# Designing an antibody Fv against a Paenibacillus DUF1871 family protein

The binder covers a surface of helices and loops on a DUF1871 family protein from Paenibacillus. Acidic side chains and lysines lie here among aliphatic and aromatic ones.

Target sequence: MNNDIVQMINEWNPIEIYPLLEDEYYSEIHKIHEKSKETNSIRELAKQIHSVFAQSFKKEFDKSIEDCQSIAEKIMNITK

Starting Fv: VH: QITLKESGPTLVKPTQTLTLTCTFSGFSLSTPVFILSWIRQPPGKALEWLASIDYDDDKYYNPSLKSRLTVTKDTSKNQVVLTMTNMDPVDTATYYCARMKKLTPAYWGQGTLVTVSS VL: DIQMTQSPSSLSTSVGDRVTITCRASQDIDDNLAWYQQKPGKAPKLLIYDAKYLRSGVASRFSGSGSGTDFTFTISSLQPEDVATYFCQQAEDVLPTFGQGTKLEIK

The two are predicted to dock like this:
Amino acid sequence: MNNDIVQMINEWNPIEIYPLLEDEYYSEIHKIHEKSKETNSIRELAKQIHSVFAQSFKKEFDKSIEDCQSIAEKIMNITK
Amino acid sequence: QITLKESGPTLVKPTQTLTLTCTFSGFSLSTPVFILSWIRQPPGKALEWLASIDYDDDKYYNPSLKSRLTVTKDTSKNQVVLTMTNMDPVDTATYYCARMKKLTPAYWGQGTLVTVSS
Amino acid sequence: DIQMTQSPSSLSTSVGDRVTITCRASQDIDDNLAWYQQKPGKAPKLLIYDAKYLRSGVASRFSGSGSGTDFTFTISSLQPEDVATYFCQQAEDVLPTFGQGTKLEIK
């Protein structure tokens, strides 16, 4: 598990879970990390982040693809 | 730290109504995405999901048992209550409450054995 | 509902051996499968989620693989404390369903 990605996603906390357990988003983080290896496009990674969270959390995930671009940029800076 | 504990009678006579309470800590059913489920296990048999209740007070029931089950919550007490009517000896099982992580029961109570016999 | 069929129903092997348990879903569940360990008189313990990811604090000798309908759970080198019953569970449908379990013993 990439600790820097865990820290970024947990700080983002897009579902606003309180208290947040360290492993709450591990499923999403694993999937996002795998997809980050498949693209160099920040826009494509932002779509994938959006898709992963929307699938996991359904109606509770209300962030847009644009909202996901900031996180996608941070992840790219660590993985590339 | 998440904990869950089941409480209620351990012996019930046929036709009686079973009422079980799950008392939990470390999370709240007022927090979005939190779901609590009741799951039972007859001795030596597979786990069987009974009912779930979420933070929005949406309730889900096993279709084969739906007419016999009611789940309610008291968020201020961190309690969820399961009621199961018309108990029969085949309902003898260990009853668990569990906090779901998505659709997976990830945190379990210790369970309580309920015996249904004359 | 989605039926989960486990194989074998019981298994007896030696400390240090590789253990393999399989689970088949009656329909495609992608990677939405979990594996549990249960010891007598205890609640199930979640070991693996999303078919292949170890839960925090679970020993690395446990692993899972598969997608779609066919899934495999492996213990790379059996330890005495691994004596238990192991279950799969589908997490695709809002109505969770469980495999019937595999009882693992040491010879």
């Amino acid at each position: 598990m990439n600790n820097d990605i865990v820290q970024m996603i947990n700080e983002w906390n897009p579902i606003e879970i309180y208290p947040l357990l360290e492993d709450e988003y591990y499923s999403e983080i694993h999937k996002i990390h795998e997809k980050s290896k498949e693209t160099n496009s920040i826009r494509e990674l932002a779509k994938q982040i959006h898709s992963v969270f929307a699938q996991s959390f359904k109606k509770e995930f209300d962030k847009s693809i644009e909202d996901c671009q900031s996180i996608a940029e941070k992840i790219m800076n660590i993985t590339k | 730290q998440i904990t869950l504990k089941e409480s209620g009678p351990t012996l019930v006579k046929p036709t009686q109504t079973l009422t079980l309470t799950c008392t939990f800590s470390g999370f709240s059913l007022s927090t979005p995405v939190f779901i609590l489920s009741w799951i039972r296990q007859p001795p030596g048999k597979a786990l069987e999901w009974l009912a779930s209740i979420d933070y929005d007070d949406d309730k889900y029931y096993n279709p084969s048992l739906k007419s016999r089950l009611t789940v309610t919550k008291d968020t201020s007490k961190n309690q969820v209550v399961l009621t199961m009517t018309n108990m029969d000896p085949v309902d003898t099982a260990t009853y668990y409450c569990a906090r779901m992580k998505k659709l997976t029961p990830a945190y379990w109570g210790q369970g309580t054995l309920v015996t249904v016999s004359s | 509902d989605i039926q989960m069929t486990q194989s074998p129903s019981s298994l007896s092997t030696s400390v240090g051996d590789r253990v393999t348990i399989t689970c088949r879903a009656s329909q495609d569940i992608d990677d939405n499968l979990a594996w549990y360990q249960q010891k007598p008189g205890k609640a199930p313990k979640l070991l693996i989620y999303d078919a292949k990811y170890l839960r925090s604090g679970v020993a690395s000798r446990f692993s899972g693989s598969g997608s779609g309908t066919d899934f495999t759970f492996t213990i790379s080198s059996l330890q005495p404390e691994d004596v238990a019953t192991y279950f799969c569970q589908q997490a695709e449908d809002v109505l969770p369903t469980f495999g019937q379990g595999t009882k693992l013993e040491i010879k």

Binder residues carry H: for the heavy chain or L: for the light chain, and unprefixed residues belong to the target. Numbering is sequential along each chain. Every structure and binding outcome here comes from computation rather than measurement.

## 1. H:Y55M and H:K102Y

In CDR-H2, H:Y55 hydrogen-bonds to E60. In CDR-H3, H:K102 forms a salt bridge with E28, hydrogen-bonds to S27 and touches S56, close to the like charge of K31.

Predicted binding deteriorates after these mutations. The variant cannot be placed reliably on the target. Removing two polar partners for glutamates probably hurts, but their effects cannot be separated.

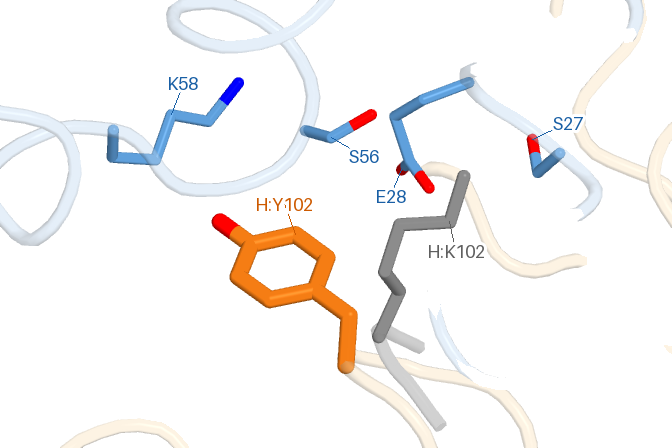
H:K102Y beside S27, E28, S56 and K58, with the old side chain gray, the new one orange and target residues blue. Each close-up shows one of several predicted models, with close polar atoms joined by dashes; the text follows the consensus of the predictions, so the two can differ.

## 2. L:D30I

L:D30, in CDR-L1, has no consistent target contact.

Under this mutation, predicted affinity holds steady. Isoleucine also finds no partner, which may explain the tolerance, although H:Y107 now touches L21. The starting design remains the current lead.

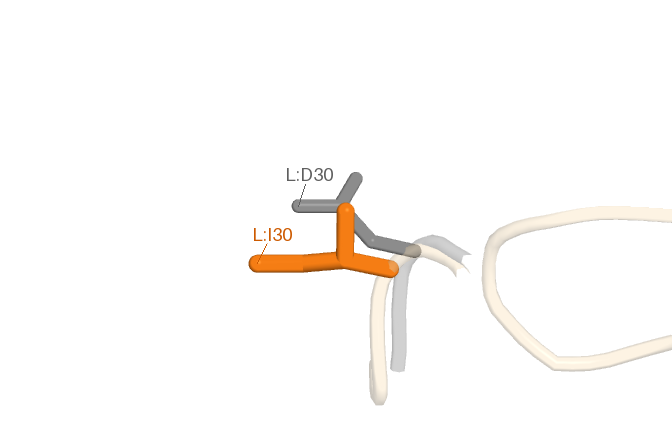
L:D30I, with no target residue near enough to draw.

## 3. L:K52Y and L:Y53R

These CDR-L2 neighbours both engage E34, L:K52 through a salt bridge and L:Y53 through a hydrogen bond. The tyrosine also rests against H30.

The variant is predicted to lose a great deal of affinity, and no dependable pose emerges. A cation and an aromatic ring are still present, so their placement along the target helix likely matters.

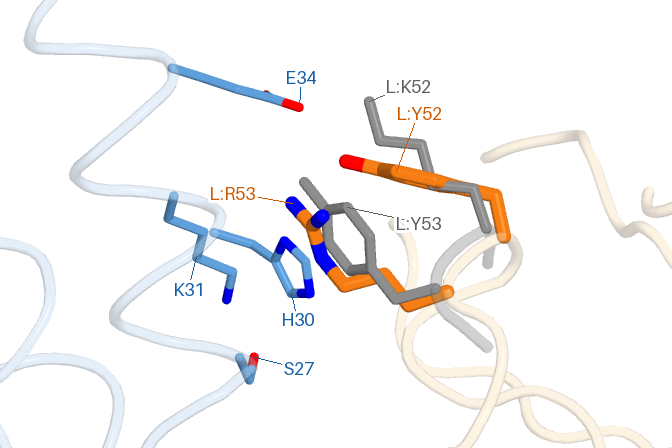
L:K52Y and L:Y53R near S27, H30, K31 and E34.

## 4. H:K101L

H:K101, in CDR-H3, forms a salt bridge with D23, hydrogen-bonds to its backbone and lies against E24.

Modelled binding improves, and this variant becomes the current lead. Leucine keeps only the E24 contact, while L:R55 takes over the pairing with D23. H:K102 loses its S27 bond and its proximity to K31. Leucine may supply the useful packing without the cost of stripping water from a charge.

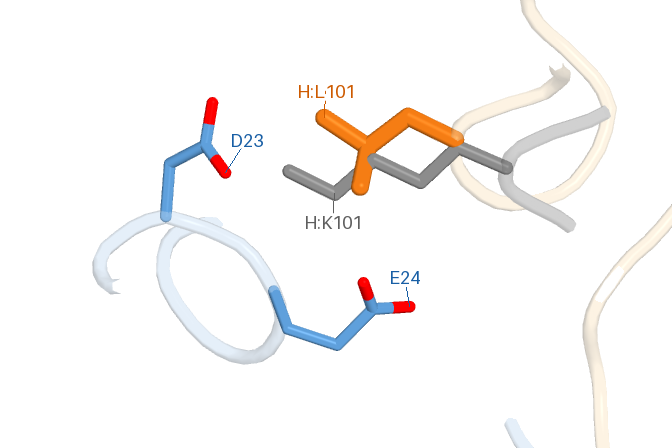
H:K101L beside D23 and E24.

## 5. H:P32G and L:Y53F

H:P32, in CDR-H1, grazes I17 and E60. L:Y53 lies against H30 and E34, hydrogen-bonding to the latter.

Computed affinity goes down under this pair. The pose shifts: glycine grazes E16, phenylalanine meets Y26, S27 and H30, and H:T31 loses contact with I17 and the Y18 backbone. A more flexible loop, the missing hydroxyl or both could be responsible.

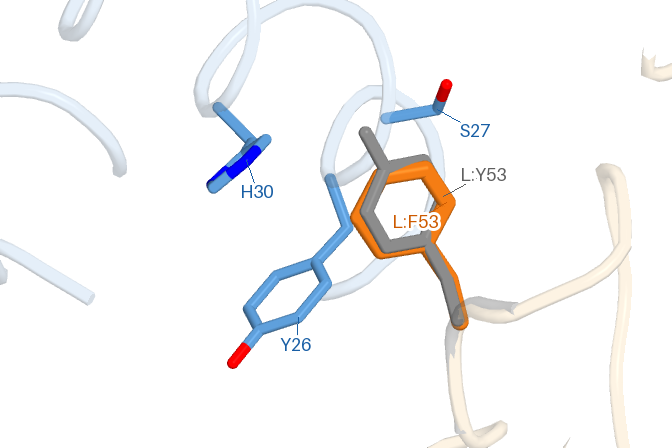
L:Y53F near Y26, S27 and H30, with the old binder laid onto the new pose.

## 6. L:Y53F and L:V94P

The tyrosine bonded to E34 changes again, now alongside L:V94, a CDR-L3 residue without a regular target partner.

This variant keeps its predicted affinity and is not carried forward. Phenylalanine stays against H30 and E34, and proline makes no lasting contact. Ring packing may suffice in this setting, or the proline may offset the lost bond.

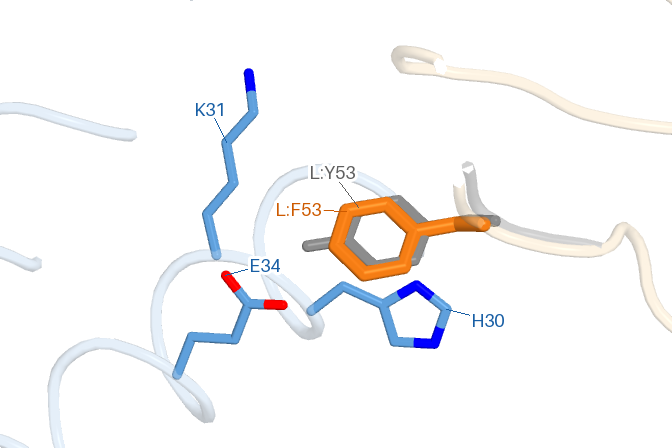
L:Y53F beside H30, K31 and E34.

## 7. L:R55F

In the current lead, L:R55 of CDR-L2 forms the salt bridge with D23.

Binding is predicted to deteriorate. Phenylalanine touches D23 but cannot balance its charge, and CDR-H1 loses contacts with I15 and I17. A bulky nonpolar ring seems a poor neighbour for this carboxylate.

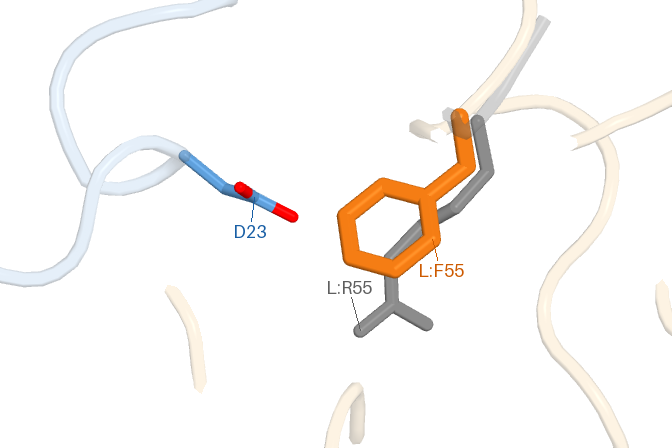
L:R55F beside D23.

## 8. H:V33A and H:F34I

In CDR-H1, H:V33 touches I15, I17, F57 and E60, while H:F34 leans on I17.

Under these mutations, predicted affinity goes up, and both join H:K101L in the current lead. Alanine retains only F57, and isoleucine just brushes I17. Elsewhere, H:D58 pairs with K59 and H:K102 touches S56. Smaller side chains may let neighbouring loops settle better, though neither mutation can be credited alone.

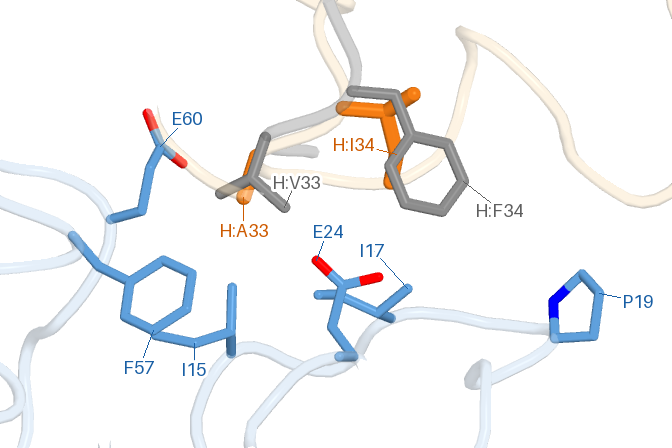
H:V33A and H:F34I among I15, I17, P19, E24, F57 and E60.

## 9. H:L101K and L:Y53F

H:L101 rests on E24, while L:Y53 touches H30 and hydrogen-bonds to E34.

The variant loses much of its computed affinity. The restored lysine touches E24 and bonds to the D23 backbone without recovering its salt bridge, and phenylalanine holds only H30. An unpaired charge and a missing hydrogen bond plausibly add up.

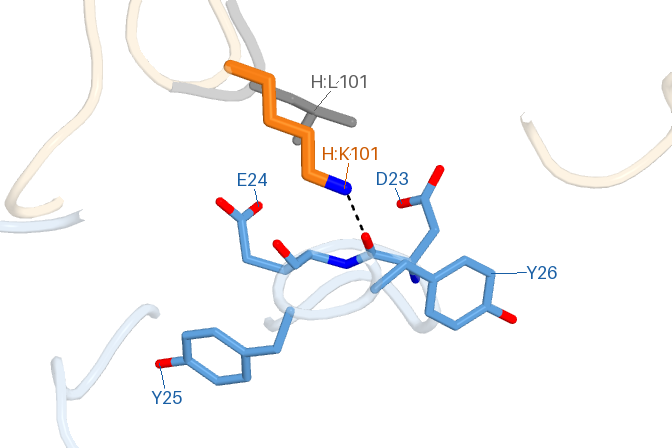
H:L101K near D23, E24, Y25 and Y26.

## 10. H:T31L

H:T31, in CDR-H1, nestles against I17 and Y18 and hydrogen-bonds to the Y18 backbone.

Predicted binding deteriorates sharply. Leucine keeps only the packing against Y18. The lost contacts may be just part of the cause, since a larger side chain probably fits poorly so near the target backbone.

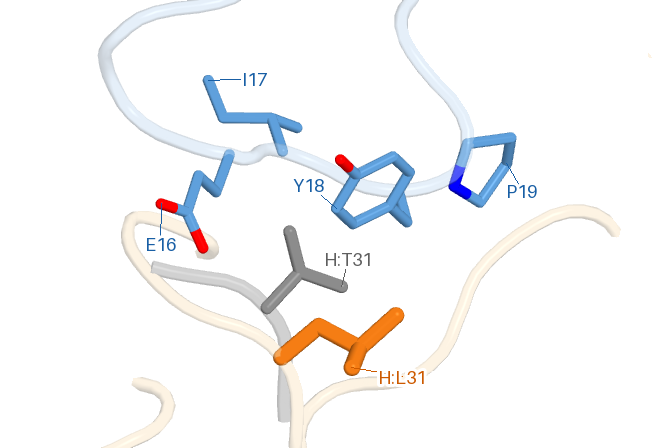
H:T31L beside E16, I17, Y18 and P19.

## 11. H:Y107W and L:Y49I

H:Y107, in CDR-H3, touches L21 and hydrogen-bonds to D23. The framework residue L:Y49 spans Y26, S27 and H30, with a hydrogen bond to the histidine.

Modelled affinity goes down. Tryptophan retains only L21, and isoleucine only S27. Tyrosine's combination of ring and hydroxyl likely matters at one or both sites.

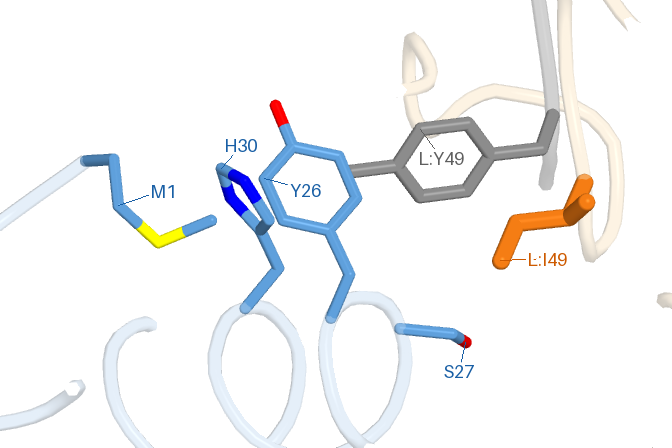
L:Y49I near M1, Y26, S27 and H30.

## 12. H:R99Q

H:R99, in CDR-H3, forms a salt bridge with E24.

The H:R99Q variant suffers a large predicted loss of affinity. The shorter, neutral glutamine merely skims L21. Because this is the only mutation, it points to the charge pair as an anchor of the interface.

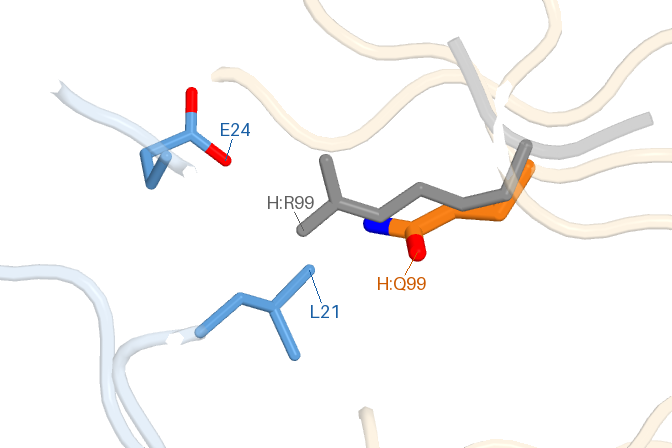
H:R99Q beside L21 and E24.

## 13. L:D31Y and L:R55N

L:D31, in CDR-L1, only grazes K31. In the current lead, L:R55 has a similarly marginal contact with D23.

Computed binding remains comparable, and neither mutation is kept. Neither new residue engages the target consistently, and there was probably little to lose at either site. H:T31 also loses its I17 contact and Y18 backbone bond, suggesting that these are not indispensable.

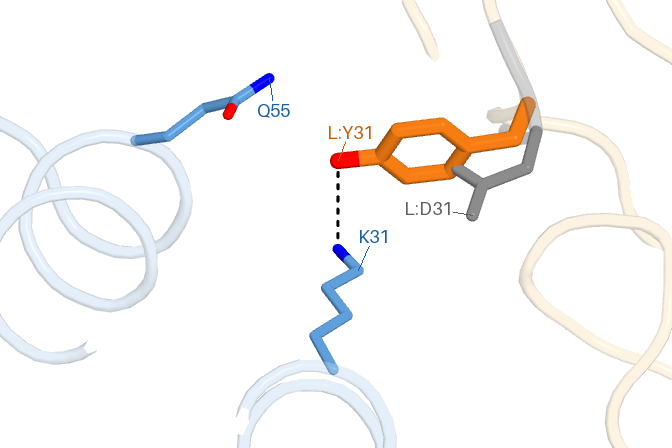
L:D31Y near K31 and Q55.

## 14. L:D30I and L:P96L

Neither L:D30 in CDR-L1 nor L:P96 in CDR-L3 has a persistent target contact.

Under this pair, predicted affinity goes up, and the variant becomes the current lead. Isoleucine brushes Q55, while leucine finds no regular partner. Elsewhere, L:D31 gains a salt bridge with K31, L:Y53 packs against E34, and H:K102 trades its E24 backbone bond for one to S27. The new residues' own contacts do not explain the gain. Since L:D30I alone is neutral in the starting design, an indirect effect involving L:P96L or the earlier mutations is plausible.

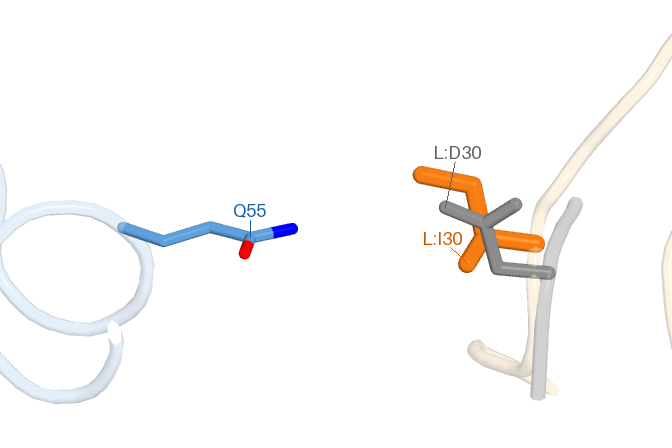
L:D30I beside Q55.

## 15. L:Y53F

L:Y53 lies against H30 and E34 and hydrogen-bonds to E34. Here only its hydroxyl is removed.

The variant is predicted to lose affinity, so the current lead stands. Phenylalanine preserves both packing contacts, which implicates the hydrogen bond. The neutral result of variant 6 suggests that this cost depends on the surrounding sequence.

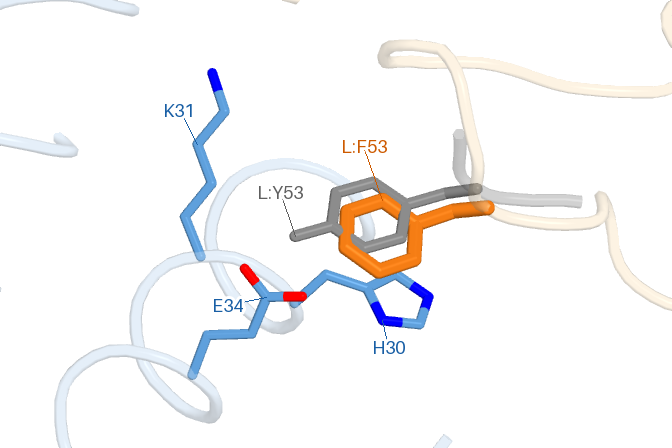
L:Y53F with H30, K31 and E34.

## What the target wants from a binder

The best design is variant 14, carrying H:V33A, H:F34I, H:K101L, L:D30I and L:P96L. Its interface is modelled with confidence, and its predicted binding is far better than that of the starting Fv.

Final sequence: VH: QITLKESGPTLVKPTQTLTLTCTFSGFSLSTPAIILSWIRQPPGKALEWLASIDYDDDKYYNPSLKSRLTVTKDTSKNQVVLTMTNMDPVDTATYYCARMLKLTPAYWGQGTLVTVSS VL: DIQMTQSPSSLSTSVGDRVTITCRASQDIIDNLAWYQQKPGKAPKLLIYDAKYLRSGVASRFSGSGSGTDFTFTISSLQPEDVATYFCQQAEDVLLTFGQGTKLEIK

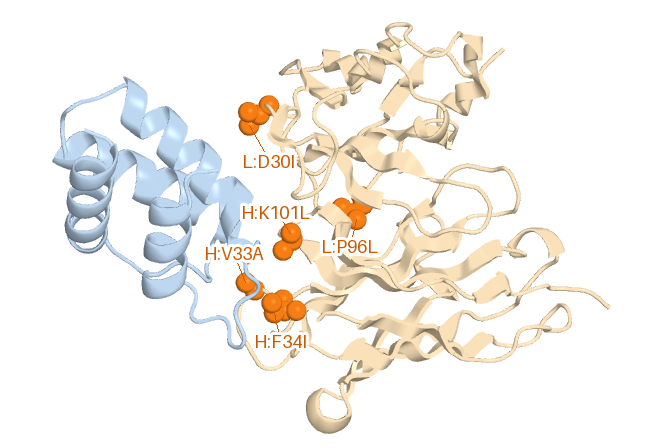
The final complex, with the target pale blue, the binder pale orange and side chains that differ from the start as orange spheres.

The predictions favor cations facing the target's glutamates. H:R99 at E24 has the clearest support, while the evidence for H:K102 at E28 and L:K52 at E34 comes from paired mutations. They also favor tyrosines that both pack and hydrogen-bond: L:Y53 at H30 and E34 and, less certainly, L:Y49 at H30 and H:Y107 at L21 and D23.

Compact residues are preferred in CDR-H1, with H:T31 against Y18 and the pair H:A33 and H:I34 near F57 and I17. Nonpolar H:L101 suits the packing against E24, and L:I30 with L:L96 appears to help indirectly.

The changes to avoid, by these predictions, are neutralizing H:R99, putting a bulky hydrophobe at H:T31, replacing L:R55 with a nonpolar ring, and exchanging the charged and aromatic positions that face E34.